The target was heme oxygenase from Mycobacteriaceae.

Target sequence: MRLDFGRLDAPGYLTVLNGLLVFHTAVAEFSRETIAQELGPNVALLCRELSLRADIGLMSQWSPAAADDGCPPQPGPVFADRLRGGRDERIGAAYVAAGSVLGGRIIAANLAASGGRVFPRSFFNADGLDVGRLWHDFKMALDDFGTSGADSARVIAGALAAYALFSDLLSRPDASSGAA

Starting minibinder: KEIKFNAKSLHLDFFKGKLGEFKDDDPEEYEKMLKLVEKISDFISDDDFDFDDLEDFLEDNNEFDDFEKIF

Structure prediction before any mutation:
């Protein structure tokens, strides 16, 4: 699955932000307690919902047409049922959410290079975050978790389920169907 | 079951699972993406990892579009 972020109009960008909000809300509900218990409070997955809500809120100020089109209600709890399993699966889902910090920074750089859209992008920029340090800490905590008897197959299954949810939320047909 | 589990092996195994459907349909694209995943894994596994170095690598090799396919 691939989105061309440099070609999104305001409604398309808002749809992406809403999908990301649903995804990160679902992973937080599924995994946050397990992350604190198993990886430690210092590895808390980045309060990514706050950046997304801020960007979504600003869309109405920067792009009034997007606000008029209305952001479809995001049924986060309904999509949270896509994530299932215990401790190992919850860590796998956390891995995908943490990795989105790295991907988001790369997407932000690509958006800047595409030259055009001035959309709020504090989520993609990872504003206020030391991305390298956060990734380093998460990596070290995962290594420690792995020595404690983690079931790698279940961790991978949780990660793949989280990615499948992410892919579904970002590839909604309404955003890409027929519109040039 | 795999006994070797750490952040690097998780990264590689996850992306192999993610990319698996491409393997049969477009093996050349699959191999290209897997090589990019391995390069990124090397960057993020380095204790001295600097995100700006990864960004520079992608820029210098015109691989932003390929990175977006992975993400």
């Amino acid at each position: 699955m691939r989105l061309d972020f440099g070609r999104l109009d305001a409604p398309g960008y808002l749809t992406v932000l809403n999908g990301l909000l649903v995804f990160h809300t679902a992973v937080a509900e599924f995994s946050r307690e397990t992350i604190a218990q198993e990886l430690g409070p210092n590895v808390a997955l980045l309060c990514r919902e706050l950046s997304l809500r801020a960007d979504i809120g600003l869309m109405s100020q920067w792009s009034p047409a997007a606000a008029d089109d209305g952001c479809p209600p995001q049924p986060g709890p309904v999509f949270a049922d896509r994530l299932r399993g215990g401790r190992d699966e919850r860590i796998g889902a956390a891995y995908v959410a943490a990795g989105s910090v790295l991907g988001g920074r790369i997407i932000a750089a690509n958006l800047a290079a595409s030259g055009g859209r001035v959309f709020p992008r504090s989520f993609f920029n990872a504003d206020g975050l030391d991305v390298g340090r956060l990734w380093h800490d998460f990596k070290m905590a995962l290594d420690d978790f792995g020595t404690s008897g983690a079931d790698s197959a279940r961790v991978i299954a949780g990660a793949l389920a989280a990615y499948a949810l992410f892919s579904d939320l970002l590839s909604r047909p309404d955003a890409s169907s027929g519109a040039a | 079951k795999e006994i070797k589990f750490n952040a690097k092996s998780l990264h590689l195994d996850f992306f192999k699972g993610k990319l698996g459907e491409f393997k049969d349909d477009d093996p050349e694209e699959y191999e290209k993406m897997l090589k990019l995943v391995e390069k990124i894994s090397d960057f993020i596994s380095d204790d001295d990892f600097d995100f700006d170095d990864l960004e520079d690598f992608l820029e210098d090799n015109n691989e932003f579009d390929d990175f977006e396919k992975i993400f």

Nothing here was measured in a lab: every structure and every outcome came from computational prediction.

## Candidate 1

We began with E55D, E68Q and I70K. The binder's Glu55 rested on target Ala109, Glu68 hydrogen-bonded to target Asn110, and Ile70 grazed target Tyr163. Grafting these replacements onto the starting design, our first baseline, loosened its predicted grip. No reliable pose emerged, so the contacts could not tell us why.

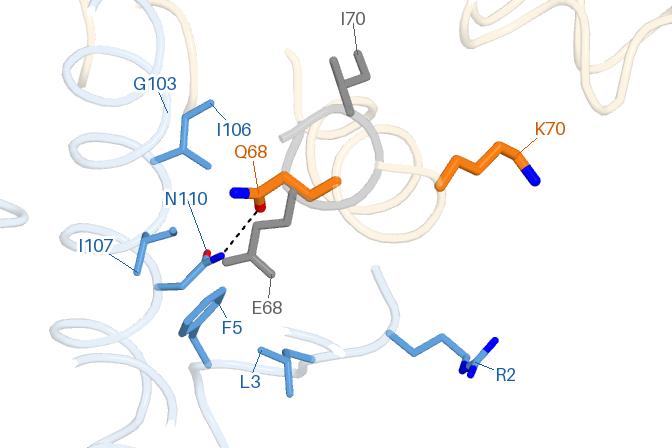
E68Q and I70K near target Ile106, Ile107 and Asn110, with old side chains gray, new ones orange and target residues blue. Only one of the repeated predictions is pictured each time, with dashes for its possible hydrogen bonds; the text follows the consensus of the predictions, so the two can differ.

## Candidate 2

Next came F5S, D65Q and F67I. The binder's Phe5 nestled against target Phe145, Gly146, Ala150, Ser152 and Val155, Phe67 met target Gly103 and Ile106, and Asp65 had no lasting contact. Predicted affinity fell below the baseline's. The pose was uncertain, but a small, polar serine probably could not replace the ring's hydrophobic packing.

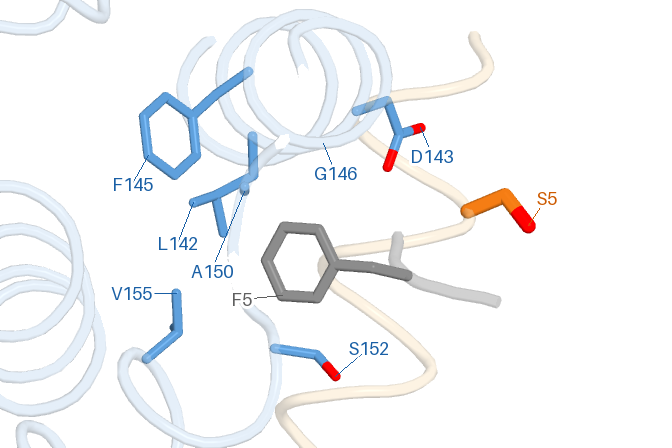
F5S laid onto the earlier pose, near target Phe145 and Val155.

## Candidate 3

H11F and E55Y replaced a histidine hydrogen-bonded to target Tyr95 and the glutamate on target Ala109. Binding was predicted to get neither stronger nor weaker. The binder's Tyr55 kept its neighbor, while Phe11 only brushed the target's Tyr95 and Phe14 lost contact with it.

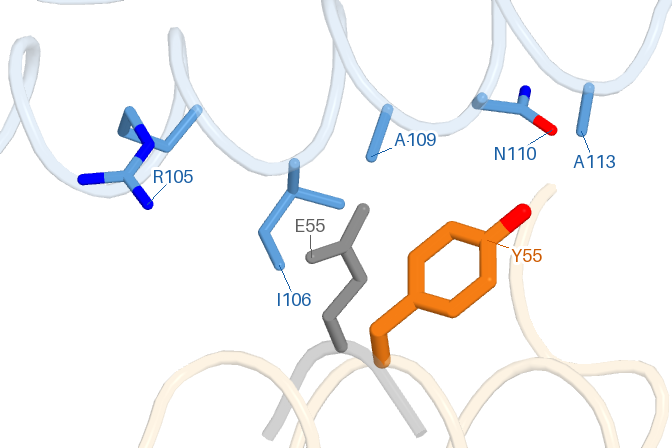
E55Y beside target Ala109 and Asn110.

## Candidate 4

Then we had A7L and I70G. The binder's Ala7 sat against target Lys139, its backbone bonded to target Asp143; Ile70 skimmed target Tyr163. This form was predicted to grip less tightly. With no trustworthy pose, we could only suspect that leucine crowded a close approach, or that glycine destabilized the binder's fourth helix.

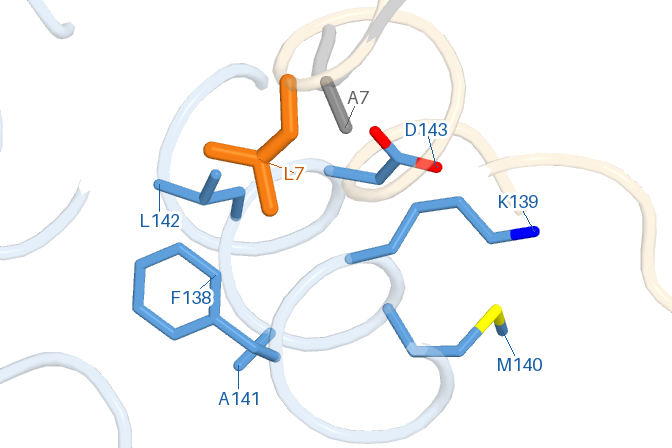
A7L laid onto the earlier pose, near target Lys139 and Asp143.

## Candidate 5

D46E and F64M changed a loop aspartate grazing target Lys139 and a phenylalanine lying on target Ile106 and Asn110. With these introduced, binding was expected to stay about the same. The binder's Glu46 made a backbone hydrogen bond to Lys139, but Met64 retained only Ile106. Gains and losses may have canceled.

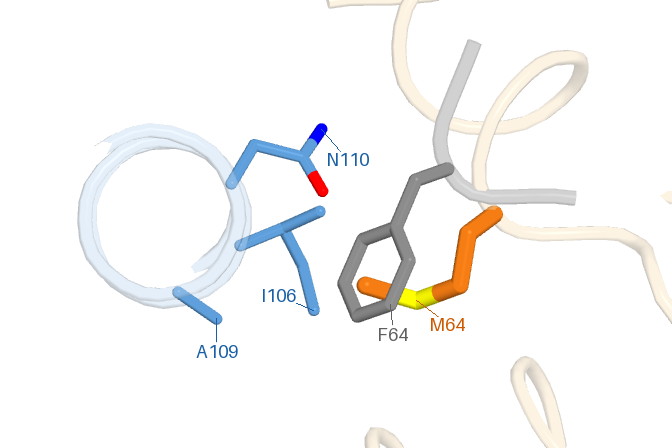
F64M near target Ile106 and Asn110.

## Candidate 6

For I44T and L54V, the binder's Ile44 had leaned on target Trp135, with backbone bonds to it and target Lys139, while Leu54 touched target Ile106. Adding the pair left the modelled grip essentially unchanged. Thr44 kept only the Lys139 bond, and Val54 fell out of contact, suggesting some tolerance at these positions.

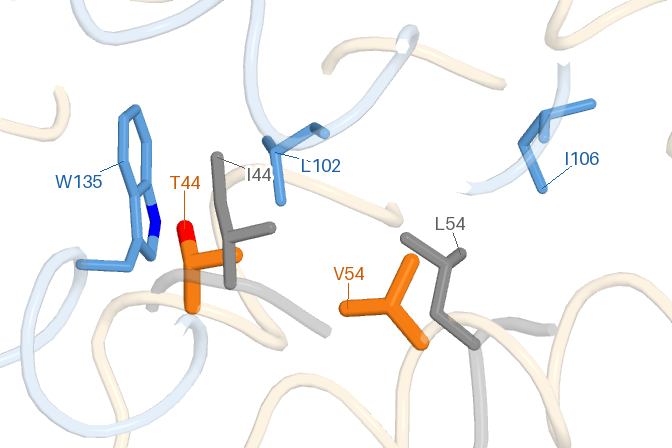
I44T and L54V near target Leu102, Ile106 and Trp135.

## Candidate 7

Here the replacements were F22Y, S45D and E55Y. The binder's Phe22 had no steady partner, Ser45's backbone bonded to target Lys139, and Glu55 touched target Ala109. Predicted affinity increased, and this became the baseline.

Tyr55 now reached Asn110 as well as Ala109 on the target, Asp45 kept the backbone bond, and Tyr22 stayed out of contact. Broader coverage may have helped, although E55Y had brought no gain alongside H11F.

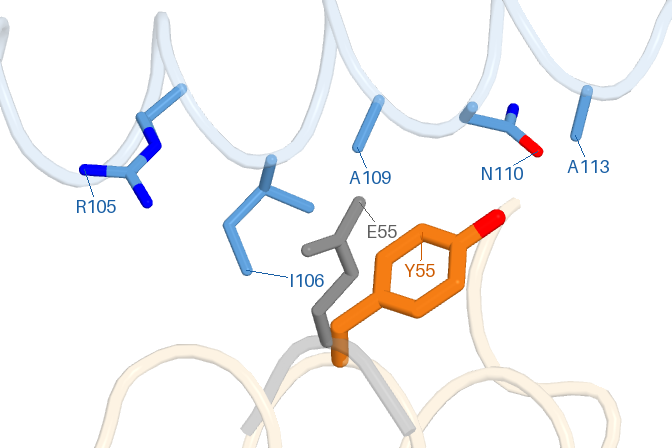
E55Y with target Ile106, Ala109 and Asn110.

## Candidate 8

H11F returned with K69V. The binder's His11 bonded to target Tyr95, and Lys69 had no regular contact. Binding was predicted to hold level. Phe11 packed against Tyr95 with a backbone hydrogen bond, and Val69 brushed the target's Met1 and Arg2. Apparently either ring could serve at position 11.

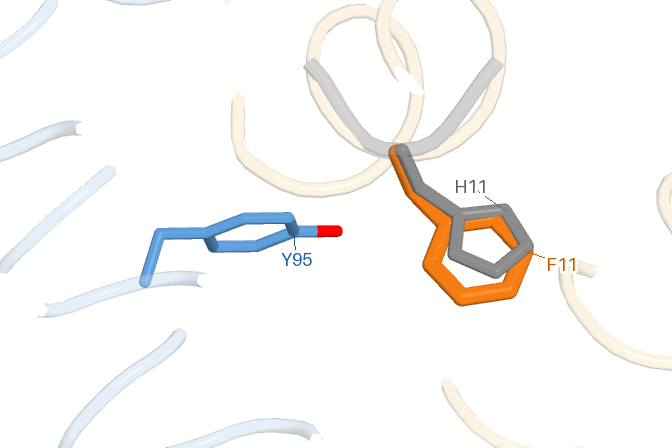
H11F beside target Tyr95.

## Candidate 9

We turned to D13E, G17I and F51I. The binder's Asp13 lay on target Ile156, Gly17 scarcely reached target Leu160, and Phe51 covered target Arg105 and Ile106. This form gripped more tightly in the prediction and took over as baseline.

Glu13 kept its partner, Ile17 settled against Leu160, and Ile51 added target Leu102. A fuller fit against those two leucines plausibly helped, though no replacement was tested alone.

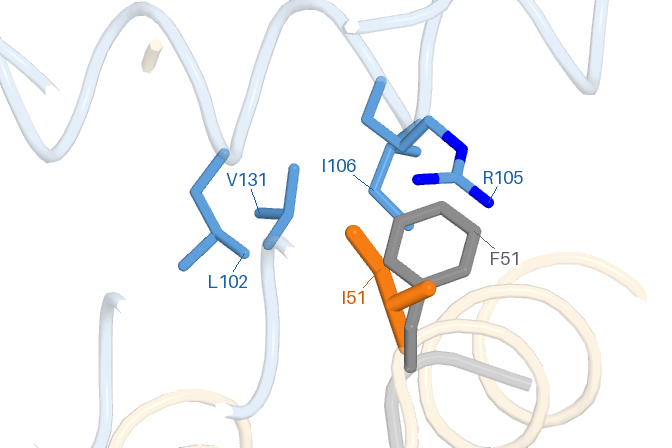
F51I among target Leu102, Arg105 and Ile106.

## Candidate 10

N6E, F49V and L58M followed. The binder's Asn6 touched target Asp143, Phe49 spanned target Leu102, Gly132 and Trp135, and Leu58 grazed target Ile106. With these in place, binding was expected to weaken sharply. No dependable pose remained. Glutamate may have repelled Asp143, and valine may have been too small to replace the ring.

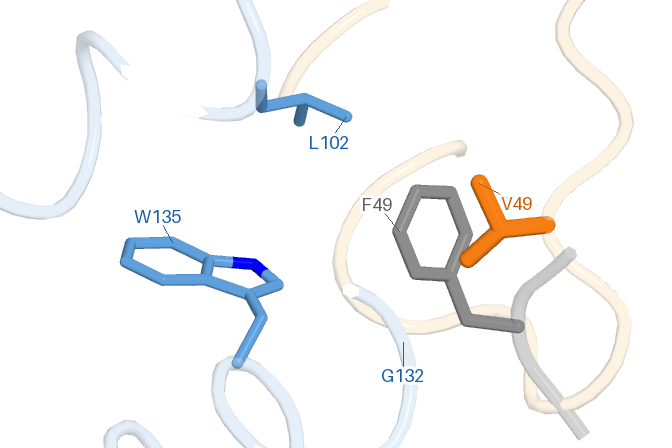
F49V near target Leu102, Gly132 and Trp135.

## Candidate 11

E68F and F71M altered the binder's tail, where Glu68 now only brushed target Met1, Arg2 and Asn110, and Phe71 skimmed target Met1 and Phe166. Grafting them on improved the predicted grip, giving a new baseline.

The binder's Phe68 lay against target Ile107 and Asn110, while Met71 met target Gly103 and formed a backbone bond to target Tyr163. Firmer packing on this largely nonpolar patch was a plausible reason.

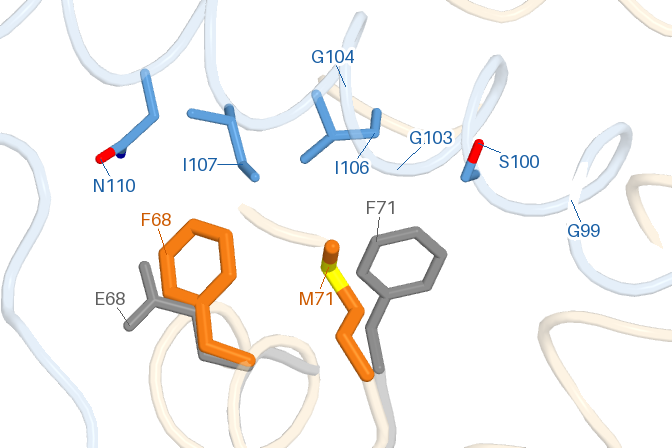
F71M and E68F near target Gly103, Ile107 and Asn110.

## Candidate 12

Next were F5L and K18R. The binder's Phe5 occupied the patch around target Phe145 and Val155, and Lys18 both touched and hydrogen-bonded to target Tyr163. Computed affinity rose, and both replacements were kept.

Leu5 retained every partner except target Ala150, and Arg18 preserved both interactions. The contacts did not explain the gain, but position 5 evidently needed no aromatic ring.

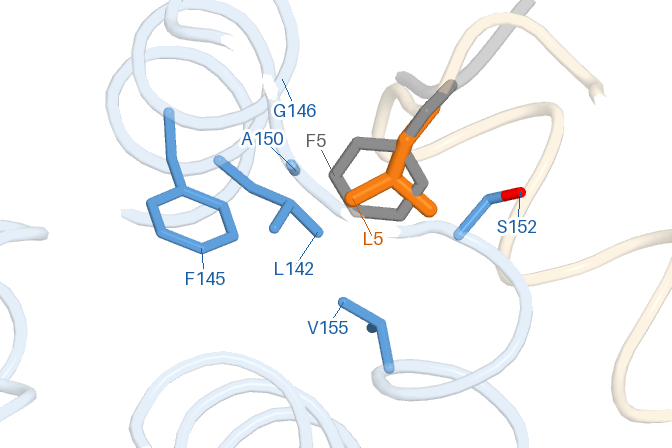
F5L beside target Phe145, Ala150 and Val155.

## Candidate 13

E38K and D45M changed the binder's second helix, where Glu38 had no stable contact and Asp45 by now just grazed target Lys139. The predicted effect was stronger binding, so the baseline moved again.

Lys38 stayed clear, and Met45 only brushed target Trp135 and Lys139. However, the binder's Ile44 and Asp46 gained backbone bonds to Lys139, so the benefit may have been indirect.

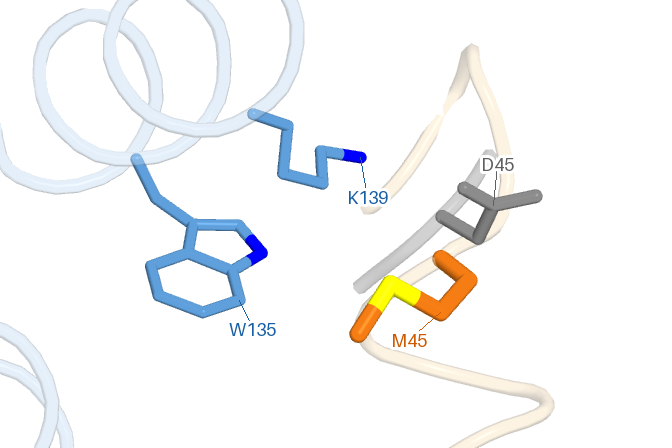
D45M near target Trp135 and Lys139.

## Candidate 14

With N6D, R18M and D47E, we revisited the binder's Asn6, on target Asp143, and Arg18, bonded to target Tyr163; Asp47 had no steady partner. This form was predicted to grip far less tightly.

Asp6 put a negative charge beside Asp143, Met18 kept the packing but lost the hydrogen bond, and Glu47 remained out of contact. Repulsion would also fit the earlier N6E result, though neither acid was tried alone.

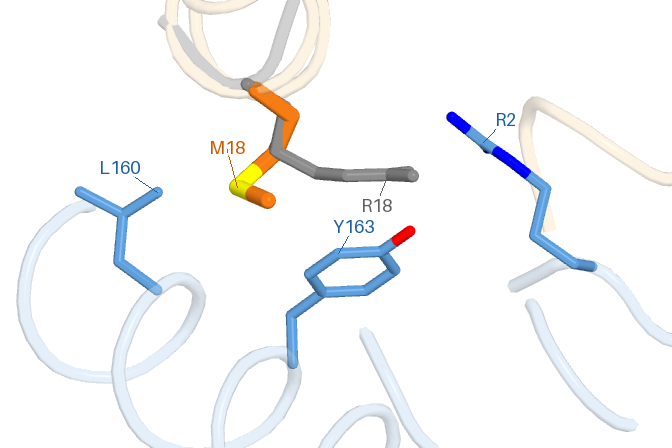
R18M near target Leu160 and Tyr163.

## Candidate 15

Then came D47S, Y55F and M71F. The binder's Asp47 lacked a partner, Tyr55 covered target Ile106, Ala109 and Asn110, and Met71 shared a backbone bond with target Met1. Introducing them was expected to weaken binding.

Ser47 found no contact, Phe55 lost Asn110, and Phe71 gave up the bond, merely skimming target Phe166 and Ala180. Either loss could have mattered.

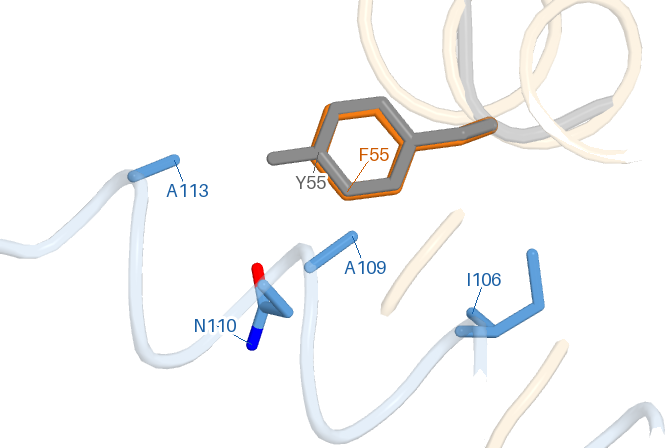
Y55F beside target Ile106, Ala109 and Asn110.

## Candidate 16

F15P and L54V replaced a phenylalanine grazing target Tyr95 and a leucine on target Ile106. Adding them greatly loosened the modelled grip.

The binder's Val54 kept its contact, but Pro15 had none, and Leu10, His11 and Glu13 each lost packing. Since L54V had been tolerated earlier, the likelier cause was proline, which lacks the backbone NH needed within a helix.

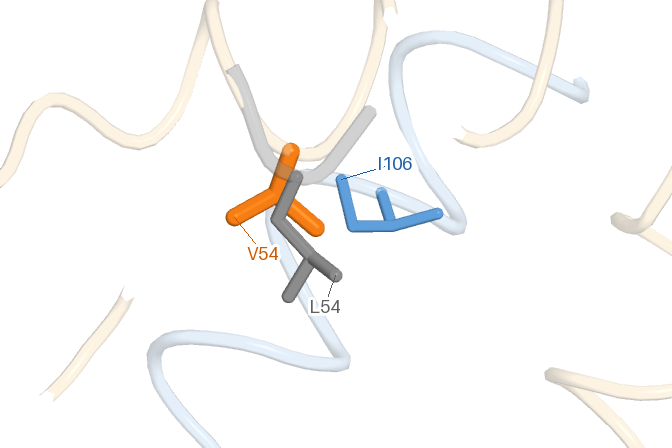
L54V beside target Ile106.

## Candidate 17

A7K, L10I and F14V all fell in the binder's first helix. Ala7 met target Lys139 and Asp143; Leu10 touched target Tyr95, Leu142, Val155 and Ile156; and Phe14 reached target Tyr95, Val96, Ala159, Leu160 and Tyr163. Predicted affinity dropped far below the baseline's.

Lys7 formed a salt bridge with Asp143, but Ile10 lost Ile156, and Val14 touched only Ile156. The new charge pair probably could not repay so much lost hydrophobic packing.

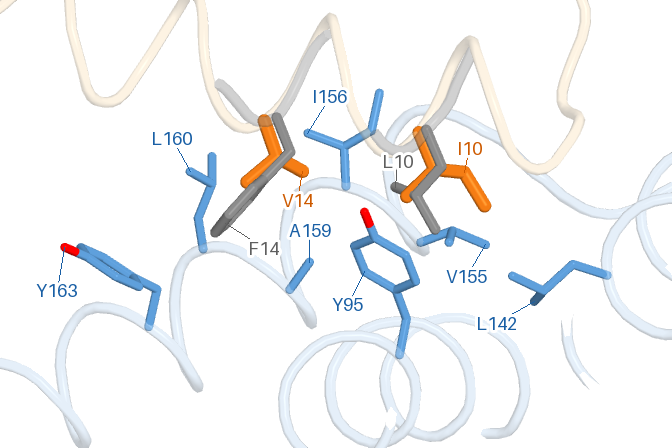
F14V and L10I near target Tyr95, Ile156 and Leu160.

## What the target wanted

The best design was candidate 13, predicted to bind far better than the start. It carried F5L, D13E, G17I, K18R, F22Y, E38K, S45M, F51I, E55Y, E68F and F71M.

Final sequence: KEIKLNAKSLHLEFFKIRLGEYKDDDPEEYEKMLKLVKKISDFIMDDDFDIDDLYDFLEDNNEFDDFFKIM

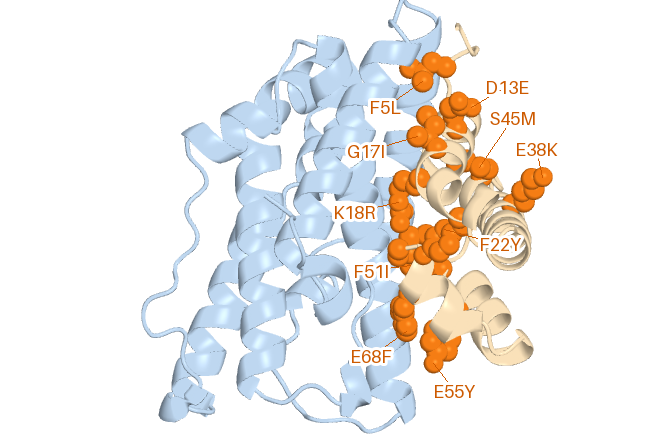
The final complex, with the target pale blue, the binder pale orange and side chains that differ from the start as orange spheres.

The predictions favored two hydrophobic footholds. In one, the binder's Leu5, Leu10, Phe14 and Ile17 covered the surface formed by target Tyr95, Phe145, Val155 and Leu160. In the other, the binder's Ile51, Tyr55 and Phe68 gathered around target Ile106 and Asn110, supported by nonpolar residues at 54, 58, 64 and 67. The binder's Ile44 and Phe49 added packing on target Trp135.

Around these, the predictions favored a neutral binder residue at 6, a small one at 7, a ring at 11, a hydrogen-bonding side chain at 18 for target Tyr163, methionine at 71, and backbone bonds to target Lys139 and Asp143. They argued against an acid beside Asp143, proline within the first helix, and much smaller side chains at binder positions 5, 14 and 49. Because replacements always came in groups, each of these preferences remained an inference.